# Shaping an antibody interface against a Burkholderiales DNA-binding protein

The target was a DNA-binding protein from Burkholderiales, and the binder was an antibody Fv. Every structure and outcome described here came from a model's prediction, and none from an experiment.

Target sequence: MLEKSDSKRGQAVSDSSLSGSNAGPEKIYLDALEKGIWQIQSCTECRKAIFYPRNVCPHCGGTALSWIAPSGNGTVYSSSTIHRSQEHGGDYNVSLIDLDEGARMMSTVLGCAPLDVKIGMPVKARIDSSATQPRVVFDVVEVGK

Starting design: VH: EVKLHQSGAELVNPGASVKISCKAPGYTSKNPNMEWVKQRPGHGLEWIGEIYFDDGKTNYNEKFKDKATFTADTSSNTAYMQLSSLTSDDSAVYYCAKRGVKYWGQGTTVTVSS VL: DIELTQSPSSMYASLGERVTITCKASQDSSQPVNWFQQKPGKSPKTLIYHTDKLLDGVPSRFSGSGSGQDYSLIISSLEFEDMGIYYCLQILPFSATFGGGTKLELK

Modelled complex:
Amino acid sequence: MLEKSDSKRGQAVSDSSLSGSNAGPEKIYLDALEKGIWQIQSCTECRKAIFYPRNVCPHCGGTALSWIAPSGNGTVYSSSTIHRSQEHGGDYNVSLIDLDEGARMMSTVLGCAPLDVKIGMPVKARIDSSATQPRVVFDVVEVGK
Amino acid sequence: EVKLHQSGAELVNPGASVKISCKAPGYTSKNPNMEWVKQRPGHGLEWIGEIYFDDGKTNYNEKFKDKATFTADTSSNTAYMQLSSLTSDDSAVYYCAKRGVKYWGQGTTVTVSS
Amino acid sequence: DIELTQSPSSMYASLGERVTITCKASQDSSQPVNWFQQKPGKSPKTLIYHTDKLLDGVPSRFSGSGSGQDYSLIISSLEFEDMGIYYCLQILPFSATFGGGTKLELK
Repeated sequence: MLEKSDSKRGQAVSDSSLSGSNAGPEKIYLDALEKGIWQIQSCTECRKAIFYPRNVCPHCGGTALSWIAPSGNGTVYSSSTIHRSQEHGGDYNVSLIDLDEGARMMSTVLGCAPLDVKIGMPVKARIDSSATQPRVVFDVVEVGK
Repeated sequence: EVKLHQSGAELVNPGASVKISCKAPGYTSKNPNMEWVKQRPGHGLEWIGEIYFDDGKTNYNEKFKDKATFTADTSSNTAYMQLSSLTSDDSAVYYCAKRGVKYWGQGTTVTVSS
Repeated sequence: DIELTQSPSSMYASLGERVTITCKASQDSSQPVNWFQQKPGKSPKTLIYHTDKLLDGVPSRFSGSGSGQDYSLIISSLEFEDMGIYYCLQILPFSATFGGGTKLELK
């Protein structure tokens, strides 16, 4: 009843000073990215990394999950070029990236032409804040360095 | 309750090696992680490292990377820790632990004669 | 590298007393802490996992809390069987770190 005196506060997950952290794992992930923080989940029972954010470990079924800061290092597992008209921004890369922590995620590899992204290339994550919604993207790591 | 069974106590000479086993129940196979802990009198508990039964990956505490070697036998749900080049500092009780260091083995006492 | 500092290193307490043992991390890793009790000659026994979750079979007088760098184990009303050494452990990516222990003795 008192929660209806402020519909935003009675409906939404408030900051930790007001109601604690009741947000779902996707919201926690996205809110952190807005602050320039990239974090993924790890299961503390089987110690495996998890991506996309969720409530139950897909590896062991455990629910004791924590947020970790990944190194940002990864390797291209698979790569595709997605064709788009120039009107919609042109071609772009979609790749599956194996993180050093063991999770696999879909993302975009930048720093070379989309077609030049090859399986086995080392890559490094960064947060791309150039659009209205930040996202994690990967840059090709220069060979030999 | 997860019951971990470790191999028995060892009395060994300096410079030798010892291999400790830890058997987990078959129903724990979905959680492939096993962790190892050292306890010396006066030095508390130290995390040695972990091994994954499913892919054999290991992570070692840097302090122990040249002392301990982990292996595992997935078919028997048994993990092994070999300690090499034993010195008196290696005299301790060694524990295995599972599910994020939630369940502990009974301990294996290693005594390095002086 | 993260270090855990337990306080106090030892203490005396009376039956029925509320006991608080703390575990302070050198950095905020945002990772959970486990708590263990160890009796002489026995393996450690887990009381609390994932900071505040009570392991099945552990008496409800035990509780855990904390976040950031500061974690606590609380015994709401001390019983004779609670004497022993208490340890915290922080689970970290690719590692884990124990606190130095707290010896709890009956007055």

The site centred on target residues T44, E45, C46, R47 and K48, a stretch carrying both charges, with T63 to I68 and E101 nearby. Residues are numbered sequentially along each chain, not by an antibody scheme. The starting design served as the first running best.

## Round 1: Light-chain positions 93, 94 and 95

Light-chain CDR-L3 received three replacements: P to A at position 93, F to L at position 94 and S to K at position 95. P93 had rested against target I68 and F94 against target E101, while the S95 backbone hydrogen-bonded to target R47.

Together they were predicted to destabilize the complex greatly and were dropped. The variant could not be placed reliably on the target. Smaller packing groups, or a lysine near positive R47, might explain this, but the effects were not separated.

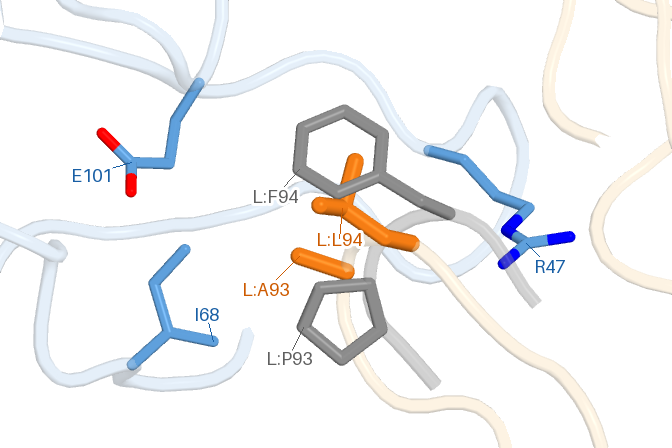
Light-chain F to L at position 94 and P to A at position 93 are shown near target R47, I68 and E101, with old side chains gray, new ones orange and target residues blue. These views use one predicted model apiece and draw its polar contacts as dashes; the description keeps to bonds found in a majority of the models.

## Round 2: Light-chain position 50

The replacement was H to N at position 50 in light-chain CDR-L2. The histidine had hydrogen-bonded to target T44 and the L65 backbone while lying against A64 and L65.

With asparagine, the binder was expected to bind far less avidly, so histidine stayed. No dependable binding geometry emerged. Asparagine can form hydrogen bonds, but probably lacked the ring's reach and packing surface.

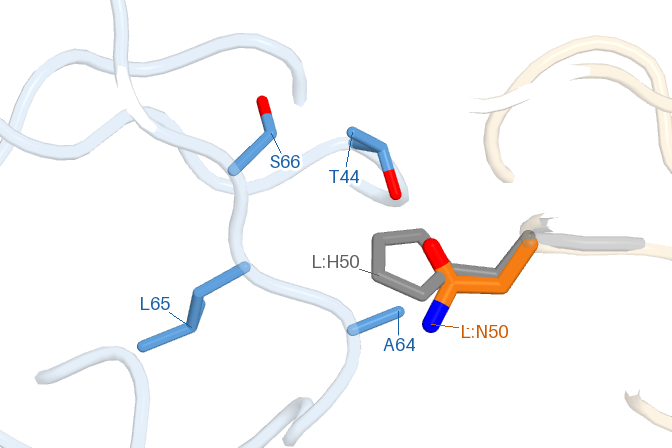
Light-chain H to N at position 50 is overlaid on the earlier design's pose, beside target T44, A64, L65 and S66.

## Round 3: Light-chain position 95

This round tried S to Y at position 95 of the light chain, where the backbone had hydrogen-bonded to target R47.

Next to the running best, the variant was predicted to bind about equally well, and serine was retained. Tyrosine made the same backbone bond and added nothing, which likely explains the tie.

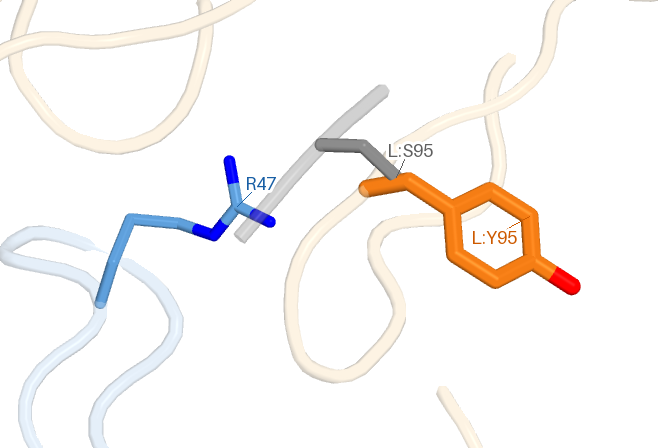
Light-chain S to Y at position 95 is shown with target R47.

## Round 4: Heavy-chain position 100, light-chain positions 30 and 32

Heavy-chain G to P at position 100 accompanied light-chain S to G at position 30 and P to D at position 32. G100 had formed a backbone-to-backbone hydrogen bond with target E45, S30 had grazed target W67, and P32 had leaned on target T44.

The set was predicted to destabilize the complex severely and was discarded. The binder's placement became uncertain. Proline lacks an amide hydrogen and restricts the backbone, so it may have disrupted the E45 bond, although either light-chain replacement could also have mattered.

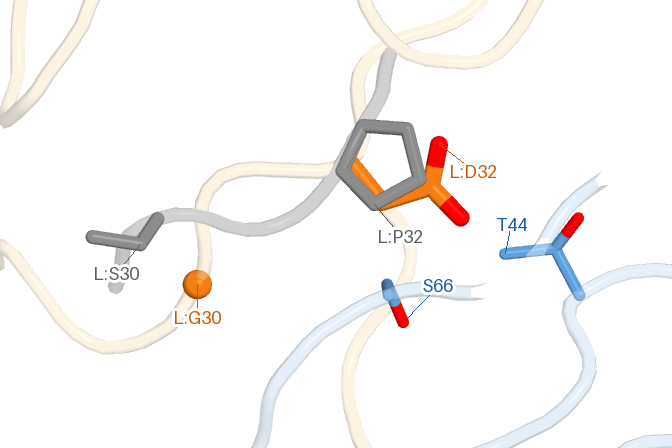
Light-chain P to D at position 32 and S to G at position 30 are shown near target T44 and S66.

## Round 5: Light-chain position 53

The replacement was K to R at position 53 in light-chain CDR-L2. The lysine had made no lasting contact with the target.

With arginine, the binder was expected to bind more avidly, and this became the running best. R53 hydrogen-bonded to both the side chain and backbone of target T63, while heavy-chain R99 lost its salt bridge to target E45. Arginine's broad guanidinium group offers more hydrogen-bond donors than lysine's amine, and the new bonds apparently outweighed that loss.

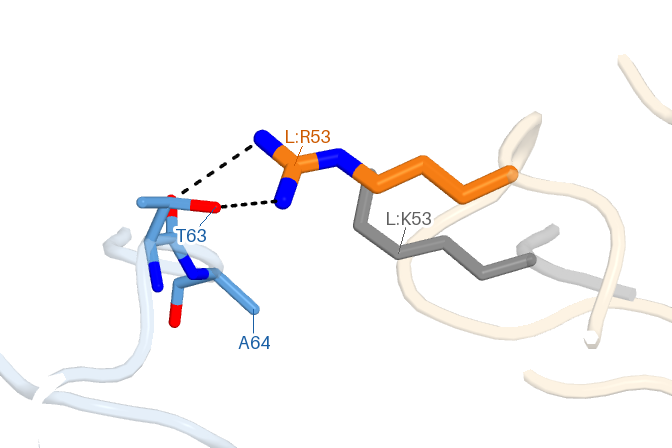
Light-chain K to R at position 53 is shown with target T63 and A64.

## Round 6: Heavy-chain position 100

Next came G to R at position 100 in heavy-chain CDR-H3, where glycine had bonded to the backbone of target E45.

Beside the running best, the variant was predicted to bind far worse and was set aside. It had no reliable pose. Although arginine complements glutamate in charge, there may have been no room for its side chain.

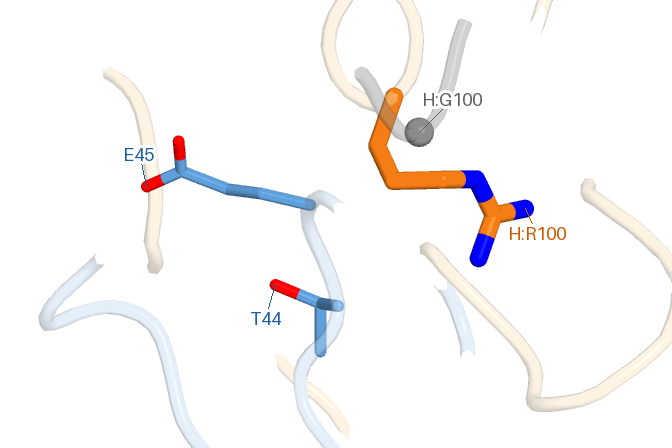
Heavy-chain G to R at position 100 is shown with target T44 and E45.

## Round 7: Heavy-chain position 100

The same backbone partner of target E45 underwent another replacement, heavy-chain G to Y at position 100.

Tyrosine was predicted to destabilize the complex greatly, so glycine remained. The modelled arrangement was too uncertain to read contacts from. A bulky ring could plausibly have held the two backbones apart.

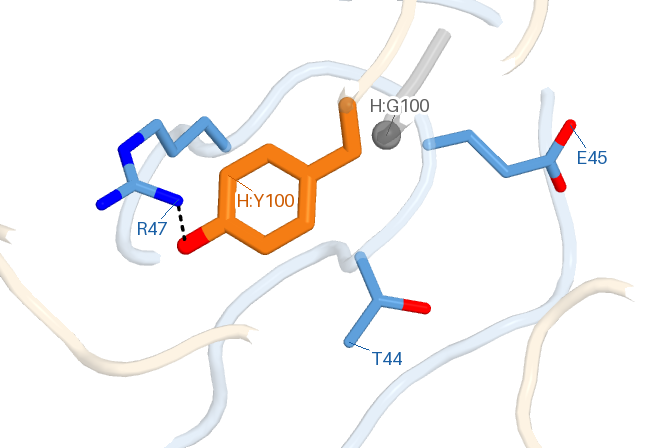
Heavy-chain G to Y at position 100 is shown with target T44, E45 and R47.

## Round 8: Heavy-chain position 100

Heavy-chain G to L at position 100 put an aliphatic side chain on the residue that had bonded to target E45.

With leucine, the binder was expected to bind much less avidly, and it was not kept. Again no trustworthy pose appeared. Charged, aromatic and aliphatic replacements had fared alike, suggesting a need for glycine's small size or backbone freedom.

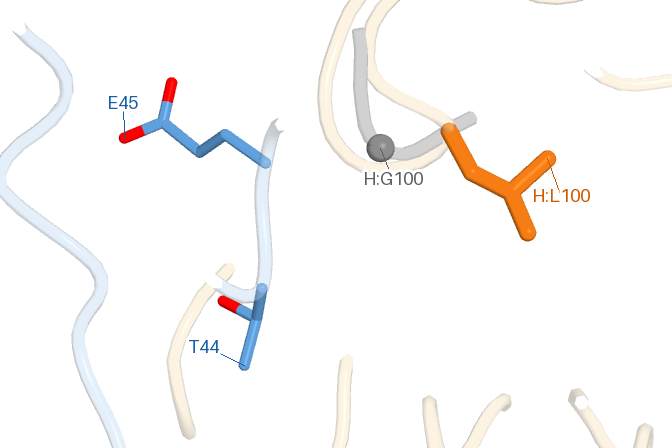
Heavy-chain G to L at position 100 is shown with target T44 and E45.

## Round 9: Heavy-chain position 99

The replacement was R to N at position 99 in heavy-chain CDR-H3. Having lost its salt bridge, this arginine only brushed target T44 and E45.

Compared with the running best, the variant was predicted to bind better and took its place. N99 merely grazed target E45, so the contacts did not explain the gain. Removing a long, charged side chain without a firm partner may have helped.

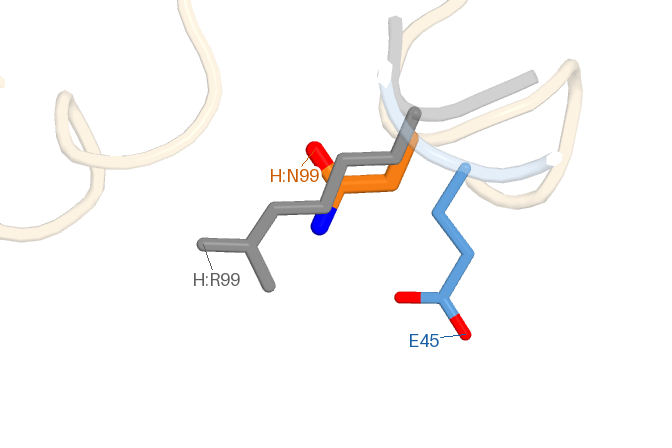
Heavy-chain R to N at position 99 is shown with target E45.

## Round 10: Light-chain positions 28, 32 and 49

The light chain received D to S at position 28, P to L at position 32 and Y to R at position 49. D28 had no regular target partner, P32 had packed against target T44, and framework residue Y49 had lightly touched target E45.

The combination was predicted to destabilize the complex strongly and was dropped. No clear docking arrangement emerged. As in round 4, losing P32 was a possible cause, but it was never replaced alone.

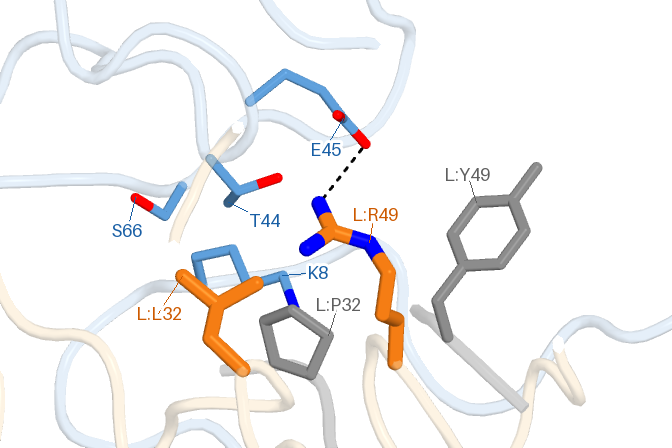
Light-chain P to L at position 32 and Y to R at position 49 are shown with target K8, T44, E45 and S66.

## Round 11: Light-chain position 50

This round tried light-chain H to E at position 50. The histidine had hydrogen-bonded to target T44 and the L65 backbone, and packed against A64 and L65.

With glutamate, the binder was expected to bind far less avidly, and histidine was retained. Light-chain E50 kept the T44 bond and A64 packing but lost its hold on L65. Together with round 2, this suggested that polarity alone could not stand in for the imidazole ring.

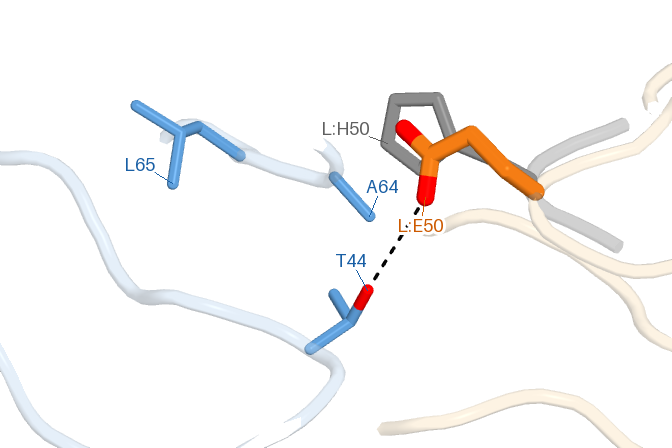
Light-chain H to E at position 50 is shown with target T44, A64 and L65.

## Round 12: Heavy-chain position 31, light-chain positions 28 and 53

Heavy-chain N to W at position 31 came with light-chain D to H at position 28 and R to N at position 53. N31 had bonded to the target's E45 backbone and touched C46. D28 had no steady partner, while R53 had bonded to target T63 and rested on A64.

Next to the running best, the variant was predicted to bind far worse and was discarded. W31 lay against target E45, C46 and C60 without the hydrogen bond, and neither H28 nor N53 held a contact. Light-chain H50 gained packing against target T44. The lost hydrogen bonds probably outweighed the added packing, though no single replacement could be blamed.

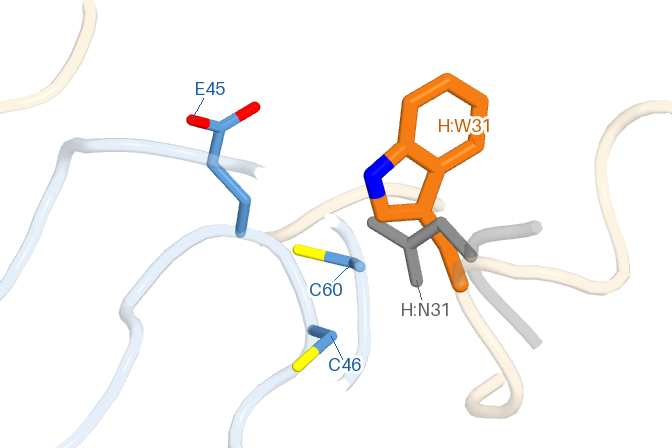
Heavy-chain N to W at position 31 is shown with target E45, C46 and C60.

## Round 13: Light-chain position 29

The replacement was S to N at position 29 in light-chain CDR-L1, where serine had no persistent target contact.

It was predicted to leave the complex essentially unchanged and was not adopted. Asparagine found no partner either, as might be expected of a mild polar swap outside the contact surface.

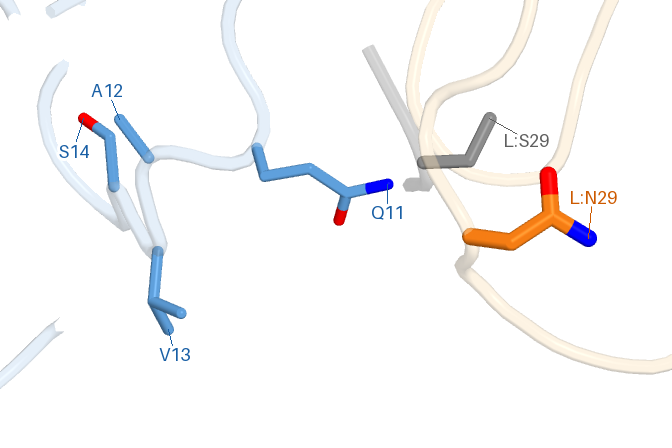
Light-chain S to N at position 29 is shown near target Q11, A12, V13 and S14.

## Round 14: Light-chain positions 30, 92 and 93

The light chain received S to N at position 30, L to R at position 92 and P to L at position 93. In the running best, S30 had bonded to the backbone of target V13, the L92 backbone had bonded to target R47, and P93 had touched target I68.

With these, the binder was expected to bind more avidly, and all three were carried forward. N30 had no steady contact, R92 preserved the backbone bond, and L93 packed against target E101 instead of I68. Repacking of CDR-L3 may have helped, but credit belonged to the set.

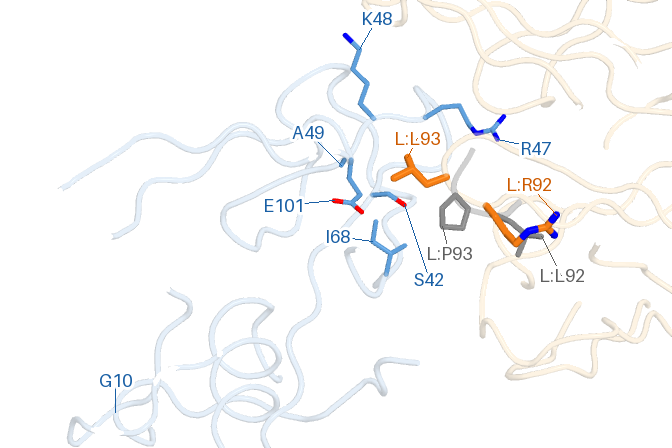
Light-chain P to L at position 93 and L to R at position 92 are shown among target residues including R47, K48, I68 and E101.

## Round 15: Heavy-chain position 102

The replacement was K to E at position 102 in heavy-chain CDR-H3. The lysine had lain against target E45 and formed a salt bridge with it.

Against the running best, the variant was predicted to bind far worse, so lysine stayed. E102 held no contact, heavy-chain N31 lost its bond to the E45 backbone, and heavy-chain N31 and N33 both came off target C46. Repulsion between the glutamates probably disturbed the surrounding patch.

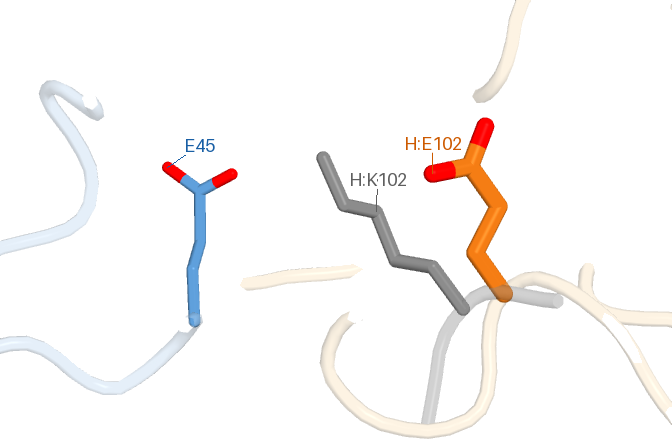
Heavy-chain K to E at position 102 is shown with target E45.

## What the target wants from a binder

The overall best design came from round 14 and was predicted to bind far better than the start, with a confidently modelled interface. It carried heavy-chain N99 and light-chain N30, R53, R92 and L93.

Final design: VH: EVKLHQSGAELVNPGASVKISCKAPGYTSKNPNMEWVKQRPGHGLEWIGEIYFDDGKTNYNEKFKDKATFTADTSSNTAYMQLSSLTSDDSAVYYCAKNGVKYWGQGTTVTVSS VL: DIELTQSPSSMYASLGERVTITCKASQDSNQPVNWFQQKPGKSPKTLIYHTDRLLDGVPSRFSGSGSGQDYSLIISSLEFEDMGIYYCLQIRLFSATFGGGTKLELK

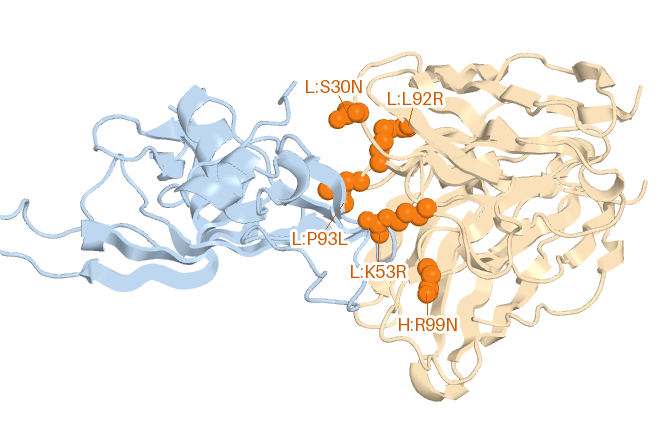
The whole final complex is shown with the target pale blue, the binder pale orange and side chains that differ from the start as orange spheres.

On the heavy chain, the predictions favored matched charges: K102 facing target E45, E35 and E50 facing target R47, and D54 facing target K48. Only the first pairing was tested by replacement. They also favored glycine at position 100 against the E45 backbone, and asparagine over arginine at position 99. Heavy-chain N31, N33 and Y52 supplied hydrogen bonds or packing along target E45 to K48.

On the light chain, they favored histidine at position 50 for target T44, A64 and L65, and arginine at position 53 for target T63. Light-chain Q31 bonded to target S66 and W67, while nonpolar P32 and I91 covered target T44, and L93 and F94 covered target E101. Light-chain positions 92 and 95 held target R47 through their backbones and tolerated some side-chain change.

The predictions argued against bulk at heavy-chain position 100, negative charge at heavy-chain position 102, and trading light-chain H50 for asparagine or glutamate. Replacing light-chain P32 or heavy-chain N31 also looked risky, though that evidence came only from combined replacements.